Q: The target is a DUF374 domain-containing protein from Gammaproteobacteria, and the binder is a nanobody. Residues are numbered sequentially along each chain, not by an antibody scheme. How does the starting design sit?

Target sequence: MKLFLNTLLMQKLAPTVIGMYVKVLHKTCTVHITGAEQLQAYIDAQQPMLPCYWHQQMTFAIDFLWGLCQQGVKASVLVSPSKDGDIGNAVLKKLGVGVLRGSAHRTGAVAMRDVYLTISKEKCSVGAAVDGPLGPAREAKIGVITLAQLSGAPIIPIANACNHKIHLNSWDNFFLPLPFSTIHTVIGKPLEVEKRMSTEQISELQQQLTDQLNQLSLQAEQQFD
Starting nanobody: QVQLVESGGGLVQAGGSLRLSCAASGYTGSVKAMGWFRQAPGKEREGVAAMSLDRRVMLYADSVKGRFTISRDKGKNTVYLQMDSLKPEDTATYYCAALRGLGLSPKNAQWGQGTQVTVSS

Backbone model:
Amino acid sequence: MKLFLNTLLMQKLAPTVIGMYVKVLHKTCTVHITGAEQLQAYIDAQQPMLPCYWHQQMTFAIDFLWGLCQQGVKASVLVSPSKDGDIGNAVLKKLGVGVLRGSAHRTGAVAMRDVYLTISKEKCSVGAAVDGPLGPAREAKIGVITLAQLSGAPIIPIANACNHKIHLNSWDNFFLPLPFSTIHTVIGKPLEVEKRMSTEQISELQQQLTDQLNQLSLQAEQQFD
Amino acid sequence: QVQLVESGGGLVQAGGSLRLSCAASGYTGSVKAMGWFRQAPGKEREGVAAMSLDRRVMLYADSVKGRFTISRDKGKNTVYLQMDSLKPEDTATYYCAALRGLGLSPKNAQWGQGTQVTVSS
């Protein structure tokens, strides 16, 4: 009884509380975005993109995706089929950002097909935390590369940093930006992925994406210096 | 119709600074962002910086990151571009733009007359 009631309360209250937190961040935080011009040709052509980021940085990675929606881009966020993902789904629906349930992990063939169809049929960009949901932190999973191969959508590396935040005690040291913080978001060079690639080429691209995301993360942090 | 008047251009030595201003009036409901674009002779007009009118979100071209800052007066319809660590490559006519969405696209932008910035080596 008590555990069931606490779980139900958490499922109803948490999306509302998180939604209010996001609205406060939107009203009080200052966001600087660099490198966005690199996406303009894709936006103009209505070509779907695959924004990729570290799970640690998801709060303002999703804010960036919301900003693309305001430019007329159809965008969804890939959300894990977990309890935390259920909360994220409810929050994103309140914000009007699309949600796809699944992971960027290679093993989910059914989830991969649904994401591919969303990209190809609905011309929808899909954002993903590429080291989630299981980590290890700061290592990109192969699944996003497979999606890029199948869909033809470019991988868009993005990173952000925040000057005032609380770190959670989690596998990726997830951070929650505080109200009235400054955020720097850095967009990297799009990665065009070929349909036919050897296993070695895919592994090299996976490492390249990992390295790019880490470099962009450092660049974002250095803007506070 | 929105009216945009730029000022603050000029000649400056490399490494120097300038601050551009754009006085804007006559906003319509379709204007969602303000931006700065530039056009060097023989080149296409390119986006430099933009900011949303309803949020504190600023976009910058990679070529100007860390050197240029877009800002806005509260209560006034004036948008600024602070340009620091100027390089000869920054030489261009700079245009203020009213934008229908936050971005660095010249599409459907409404333009000012422009102000010349010249950076000597």
């Amino acid at each position: 009884m008590k555990l069931f009631l606490n779980t139900l309360l958490m499922q109803k209250l948490a999306p509302t509380v998180i939604g209010m937190y996001v609205k406060v961040l939107h009203k009080t935080c200052t966001v600087h975005i660099t490198g966005a011009e690199q996406l303009q040709a894709y936006i103009d052509a209505q070509q779907p993109m695959l924004p990729c980021y570290w799970h640690q940085q998801m709060t303002f990675a999703i804010d960036f995706l919301w900003g693309l929606c305001q430019q007329g881009v159809k965008a969804s966020v890939l959300v894990s089929p977990s309890k935390d993902g259920d909360i994220g789904n409810a929050v994103l629906k309140k914000l009007g950002v699309g949600v796809l349930r699944g992971s960027a992990h290679r093993t989910g063939a059914v989830a991969m097909r649904d994401v591919y169809l969303t990209i190809s049929k609905e011309k929808c960009s899909v954002g993903a935390a590429v080291d989630g949901p299981l980590g290890p932190a700061r290592e990109a999973k192969i699944g996003v590369i497979t999606l890029a191969q199948l869909s033809g959508a470019p991988i868009i590396p993005i990173a952000n940093a925040c000057n005032h935040k609380i770190h959670l005690n989690s596998w990726d040291n997830f951070f929650l930006p505080l109200p009235f913080s400054t955020i720097h978001t850095v967009i990297g060079k799009p990665l065009e992925v070929e349909k036919r690639m050897s296993t070695e080429q895919i592994s090299e691209l996976q490492q390249q994406l990992t390295d790019q995301l880490n470099q962009l993360s450092l660049q974002a942090e250095q803007q506070f210096d | 119709q929105v009216q945009l008047v730029e000022s603050g251009g000029g000649l400056v030595q490399a490494g120097g600074s300038l601050r551009l201003s754009c006085a804007a009036s006559g906003y319509t409901g379709s204007v969602k962002a303000m931006g700065w674009f530039r056009q060097a002779p023989g080149k296409e007009r390119e986006g430099v910086a933009a900011m949303s009118l309803d949020r504190r979100v600023m976009l910058y071209a990679d070529s100007v990151k860390g050197r240029f800052t877009i800002s806005r007066d509260k209560g006034k319809n004036t948008v600024y571009l602070q340009m620091d660590s100027l390089k000869p490559e920054d030489t261009a006519t700079y245009y203020c733009a009213a934008l229908r969405g936050l971005g660095l696209s010249p599409k459907n932008a409404q333009w000012g007359q422009g102000t010349q910035v010249t950076v000597s080596s």

A: Its CDR2 lies along a target strand, Thr30 to Thr34. Binder residues Arg56, Val57, Met58 and Tyr60 line that strand, with backbone hydrogen bonds from 56, 58 and 60. Beside them, Arg55 forms a salt bridge with target Asp63 and packs against His26 and Trp66, while Leu59 rests on Ile33 and Ala36. CDR3 reaches the target's helices: Leu102 at Gln71, Leu104 at Glu37, Ser105 at Gln40. No laboratory measurement stands behind any of this; structures and outcomes alike are computed.

Q: The first candidate carries V57Y and L102N. Val57 packs on target Val31 and Ile33; Leu102 gives a backbone hydrogen bond to Gln71. What happens?

A: Computed binding goes down, so the starting design remains the running best. Tyr57 keeps Val31 and gains a hydrogen bond to Asp63 but loses Ile33. Asn102 loses the bond to Gln71 and only grazes Gln70. Those losses may outweigh the gain, though the two mutations can't be separated.

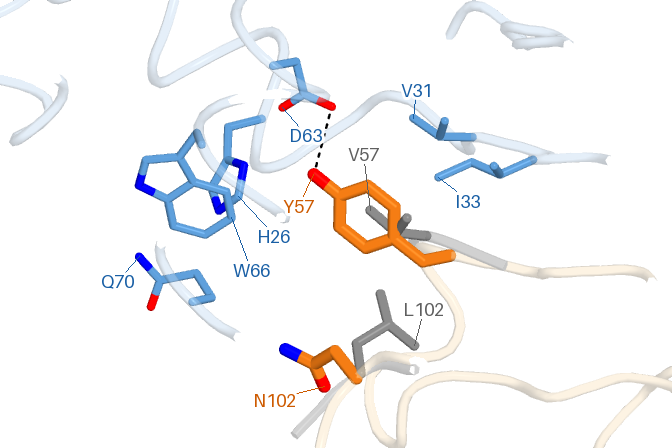
V57Y and L102N near target His26, Val31, Ile33, Asp63, Trp66 and Gln70, with old side chains gray, new ones orange and target residues blue. The close-ups each come from a single predicted structure, whose polar contacts are dashed; the text goes by what most predictions agree on, which may be fewer bonds.

Q: Next is L59K, also on the starting design. Leu59 sits against target Ile33 and Ala36. Does a long, charged side chain work there?

A: It underperforms in silico by a wide margin, and the running best is unchanged. The model no longer places the binder with confidence, so there are no new contacts to read. A likely reason is that lysine's charge is poorly suited to the greasy surface of Ile33 and Ala36.

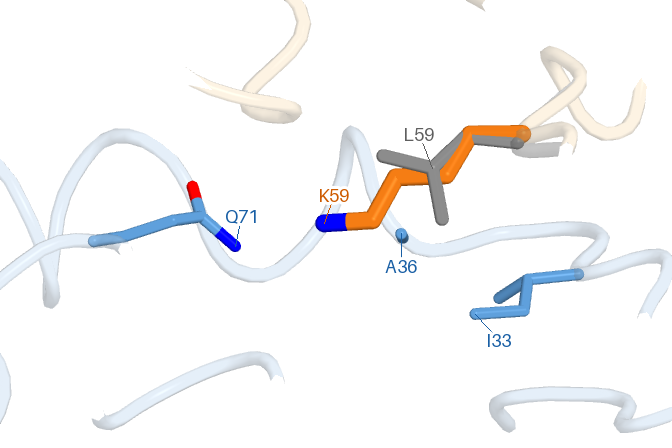
L59K with target Ile33, Ala36 and Gln71.

Q: Then S105Q. Ser105 packs on target Gln40. Does a longer polar side chain change anything?

A: Hardly: the predicted effect is neutral, and the mutation isn't carried forward. Gln105 touches Gln40 just as Ser105 does. The extra length brings no new partner, which fits the flat result.

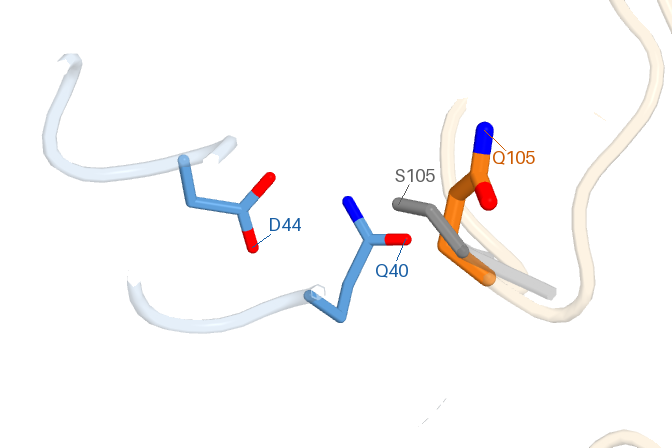
S105Q with target Gln40 and Asp44.

Q: The next candidate pairs R56K with K107R. Arg56 packs on target Thr30 and shares backbone hydrogen bonds with Val31; Lys107 has no steady contact. Both swaps keep the positive charge. What is the outcome?

A: The predicted effect is positive, and this becomes the running best. Lys56 keeps every contact of Arg56, and Arg107 lightly brushes Asp44. Elsewhere, Arg55 gains a hydrogen bond to the backbone of His26, while Val57 loses Ile33. These shifts don't show which mutation matters.

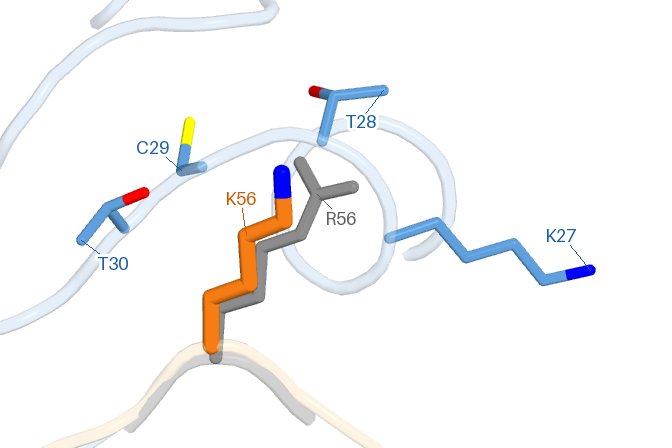
R56K with target Lys27, Thr28, Cys29 and Thr30.

Q: On that design, R55K and V57T come together. Arg55 holds Asp63 in a salt bridge, packs on His26 and Trp66, and bonds to the His26 backbone; Val57 packs on Val31. Is lysine an equal substitute for arginine here?

A: Not in this pairing, where computed binding goes down and the running best stands. Lys55 keeps the salt bridge and Trp66 but loses His26 altogether. Thr57 touches both Val31 and Ile33. The loss at His26 is the likelier cause, though threonine's added polarity can't be ruled out.

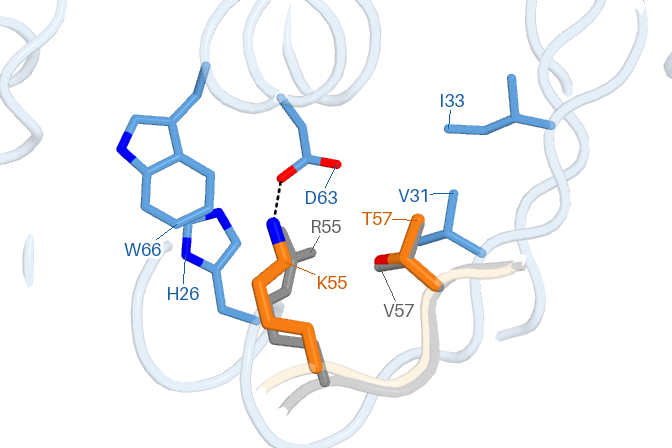
R55K and V57T with target His26, Val31, Ile33, Asp63 and Trp66.

Q: Now G103N. Gly103, in CDR3, has no side chain and only skims target Gln71. What does asparagine do?

A: The candidate outperforms the running best in silico and replaces it. Asn103 lies lightly against both Gln40 and Gln71, and Val57 regains Ile33. A polar side chain plausibly suits two glutamines, but contacts this slight explain the gain only in part.

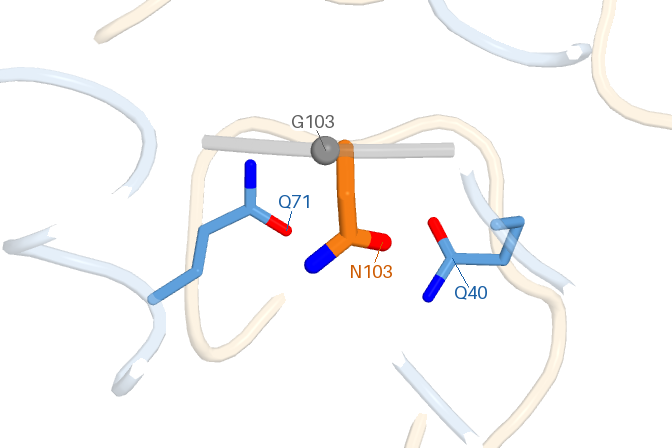
G103N with target Gln40 and Gln71.

Q: L102D comes next. Leu102 offers its backbone to target Gln71 in a hydrogen bond. Can an acid stand in?

A: The predicted effect is negative, and L102D is dropped. Asp102 loses that bond and keeps only a glancing touch on Gln71. The contacts don't reveal whether the lost bond or the new charge is to blame.

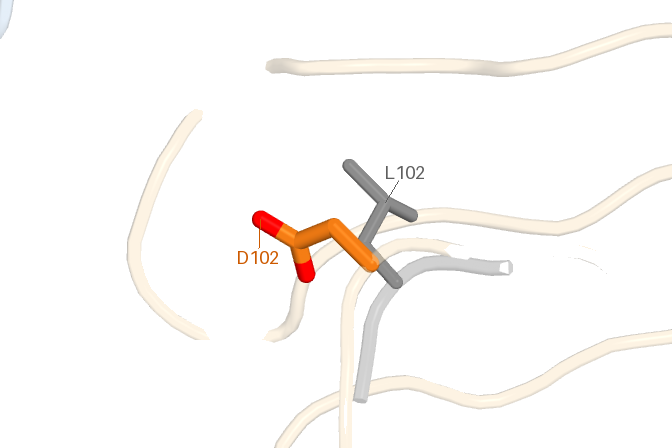
L102D, with no target residue close enough to be drawn.

Q: Another CDR3 pair follows: G101P and L104F. Gly101 has no steady contact, and Leu104 packs on target Glu37. What do the bulkier residues do?

A: Computed binding goes up, giving a new running best. Pro101 packs on Gln71; Phe104 keeps Glu37 and adds a backbone hydrogen bond to Gln40. Met58 gains His32, Leu59 gains Ala36 and Asn103 settles on Gln40. Val57 loses Ile33, and Leu102 loses its bond to Gln71, so that bond is evidently not essential. The larger side chains probably cover more of the target, but the credit is shared.

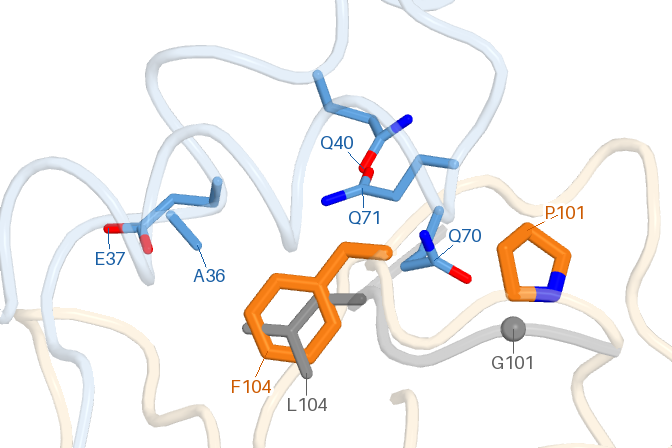
L104F and G101P with target Ala36, Glu37, Gln40, Gln70 and Gln71.

Q: L59E and S105K are tried on it. Leu59 packs on target Ile33 and Ala36. Ser105 now packs on Gln40, receives support from a backbone hydrogen bond there, and also bonds to Asp44. How do the charges fare?

A: This candidate underperforms badly in silico, leaving the running best in place. Again the pose isn't confident, so neither new residue has contacts worth reading. Glutamate, like lysine before it, puts a charge against the greasy patch at 59, a probable cause; the share due to S105K is unknown.

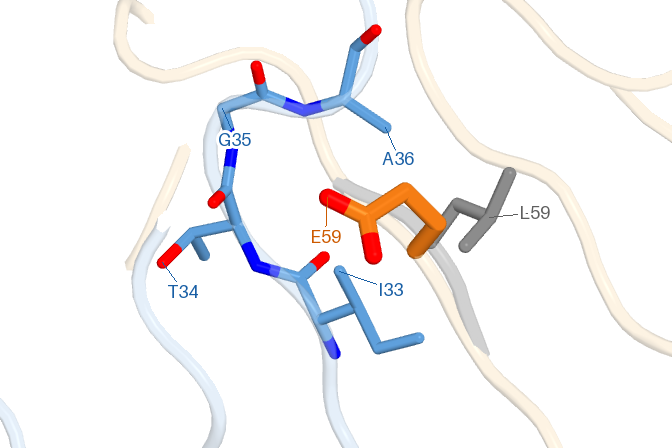
L59E laid onto the earlier design's pose, with target Ile33, Thr34, Gly35 and Ala36.

Q: Three CDR2 mutations arrive together: R55N, K56N and M58F. Arg55 has its salt bridge to Asp63 and its His26 and Trp66 contacts; Lys56 packs on Thr30; Met58 packs on His32. Both 56 and 58 also pair with the strand through their backbones. Where does that land?

A: Level with the running best, which is kept. Asn55 loses the salt bridge and merely skims His26 and Trp66. Asn56 keeps its predecessor's contacts, and Phe58 packs on both Thr30 and His32 with its strand pairing intact. The larger aromatic ring may offset what is lost at 55.

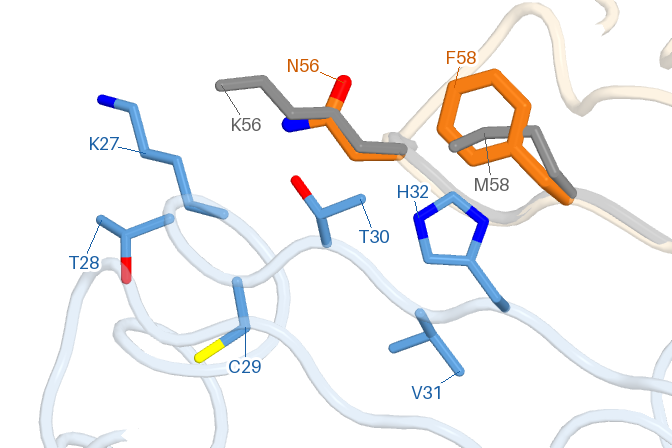
M58F and K56N with target Lys27, Thr28, Cys29, Thr30, Val31 and His32.

Q: R107S tests one position alone. Arg107 brushes target Asp44. Does removing its charge matter?

A: Computed binding barely moves, and the running best keeps Arg107. Ser107 has no steady contact, and Met58 loses His32. The touch on Asp44 was slight, so it probably contributed little.

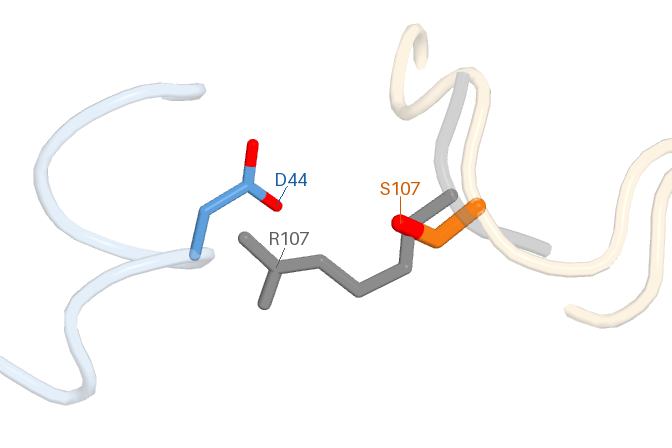
R107S with target Asp44.

Q: R55F and F104S are next. Arg55 contacts Asp63, His26 and Trp66; Phe104 packs on Glu37 and bonds to Gln40 through its backbone. What follows from an aromatic at one site and a small polar residue at the other?

A: A large drop in computed binding, with no change to the running best. The model finds no pose it trusts. Phenylalanine cannot form a salt bridge with Asp63, and serine offers far less bulk than phenylalanine; either could be responsible.

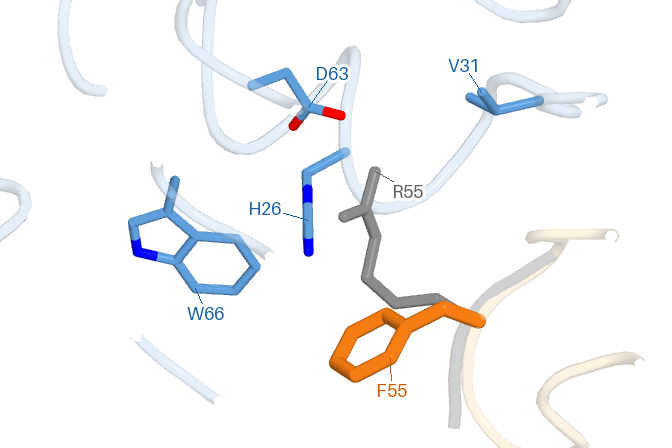
R55F with target His26, Val31, Asp63 and Trp66.

Q: R55N returns, now with N103D and S105D. Arg55 has the same contacts as before. Asn103 packs on Gln40 and Gln71 and hydrogen-bonds to Gln71; Ser105 contacts Gln40 and Asp44. What do two acids do here?

A: The predicted effect is strongly negative, and the running best survives. Asp103 and Asp105 have no steady contact, and Asn55 only grazes Thr30. Val57, Leu59 and Pro101 lose Val31, Ala36 and Gln71 respectively, against small gains by Lys56 at Lys27 and Tyr60 at His32. Repulsion from the target's acidic Asp44 is a plausible cause, but the three mutations aren't separated.

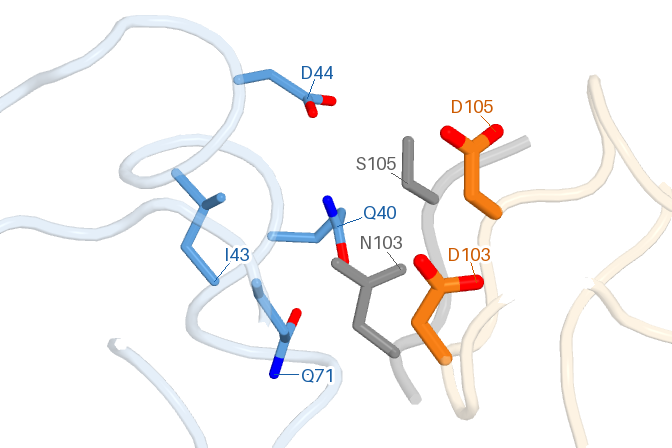
N103D and S105D with target Gln40, Ile43, Asp44 and Gln71.

Q: D54G, K56R and P106T form the next candidate. Asp54 and Pro106 have no steady contact; Lys56 packs on Thr30 and pairs with Val31. Does restoring arginine at 56 fit this background?

A: The trio outperforms the running best in silico and takes its place. Arg56 keeps those contacts and adds a hydrogen bond to the backbone of Lys27, while Met58 loses His32. Gly54 and Thr106 still touch nothing steadily. The new bond may help, but it can't claim the whole gain.

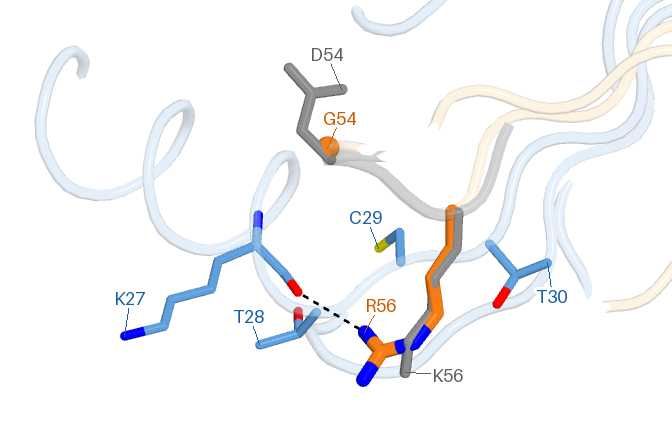
K56R and D54G with target Lys27, Thr28, Cys29 and Thr30.

Q: Which design is best overall?

A: That same candidate, predicted to bind far better than the starting design. It differs from the start by D54G, G101P, G103N, L104F, P106T and K107R; position 56 is arginine again.

Best design: QVQLVESGGGLVQAGGSLRLSCAASGYTGSVKAMGWFRQAPGKEREGVAAMSLGRRVMLYADSVKGRFTISRDKGKNTVYLQMDSLKPEDTATYYCAALRPLNFSTRNAQWGQGTQVTVSS

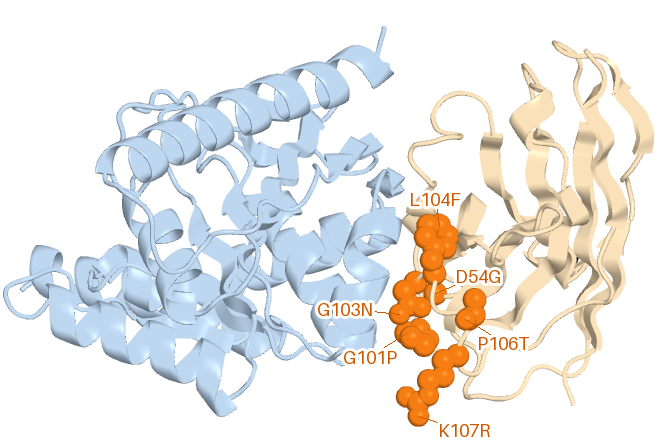
The whole final complex, with the target pale blue, the binder pale orange and the side chains that differ from the start as orange spheres.

Q: What does this target want from a binder?

A: The predictions favor a CDR2 that pairs with the Thr30–Thr34 strand, with a greasy Leu59 on Ile33 and Ala36; both charged replacements there coincide with collapse, one of them tested alone. Arg55 suits Asp63, His26 and Trp66, although asparagine is tolerated in one combination. Position 56 accepts several polar residues because its backbone does much of the work. In CDR3, Asn103 suits Gln40 and Gln71, and Pro101 with Phe104 adds useful bulk. Position 105 tolerates neutral polar residues, and 107 matters little. Best avoided are a charge at 59, an acid at 102 and, more tentatively, acids at 103 and 105.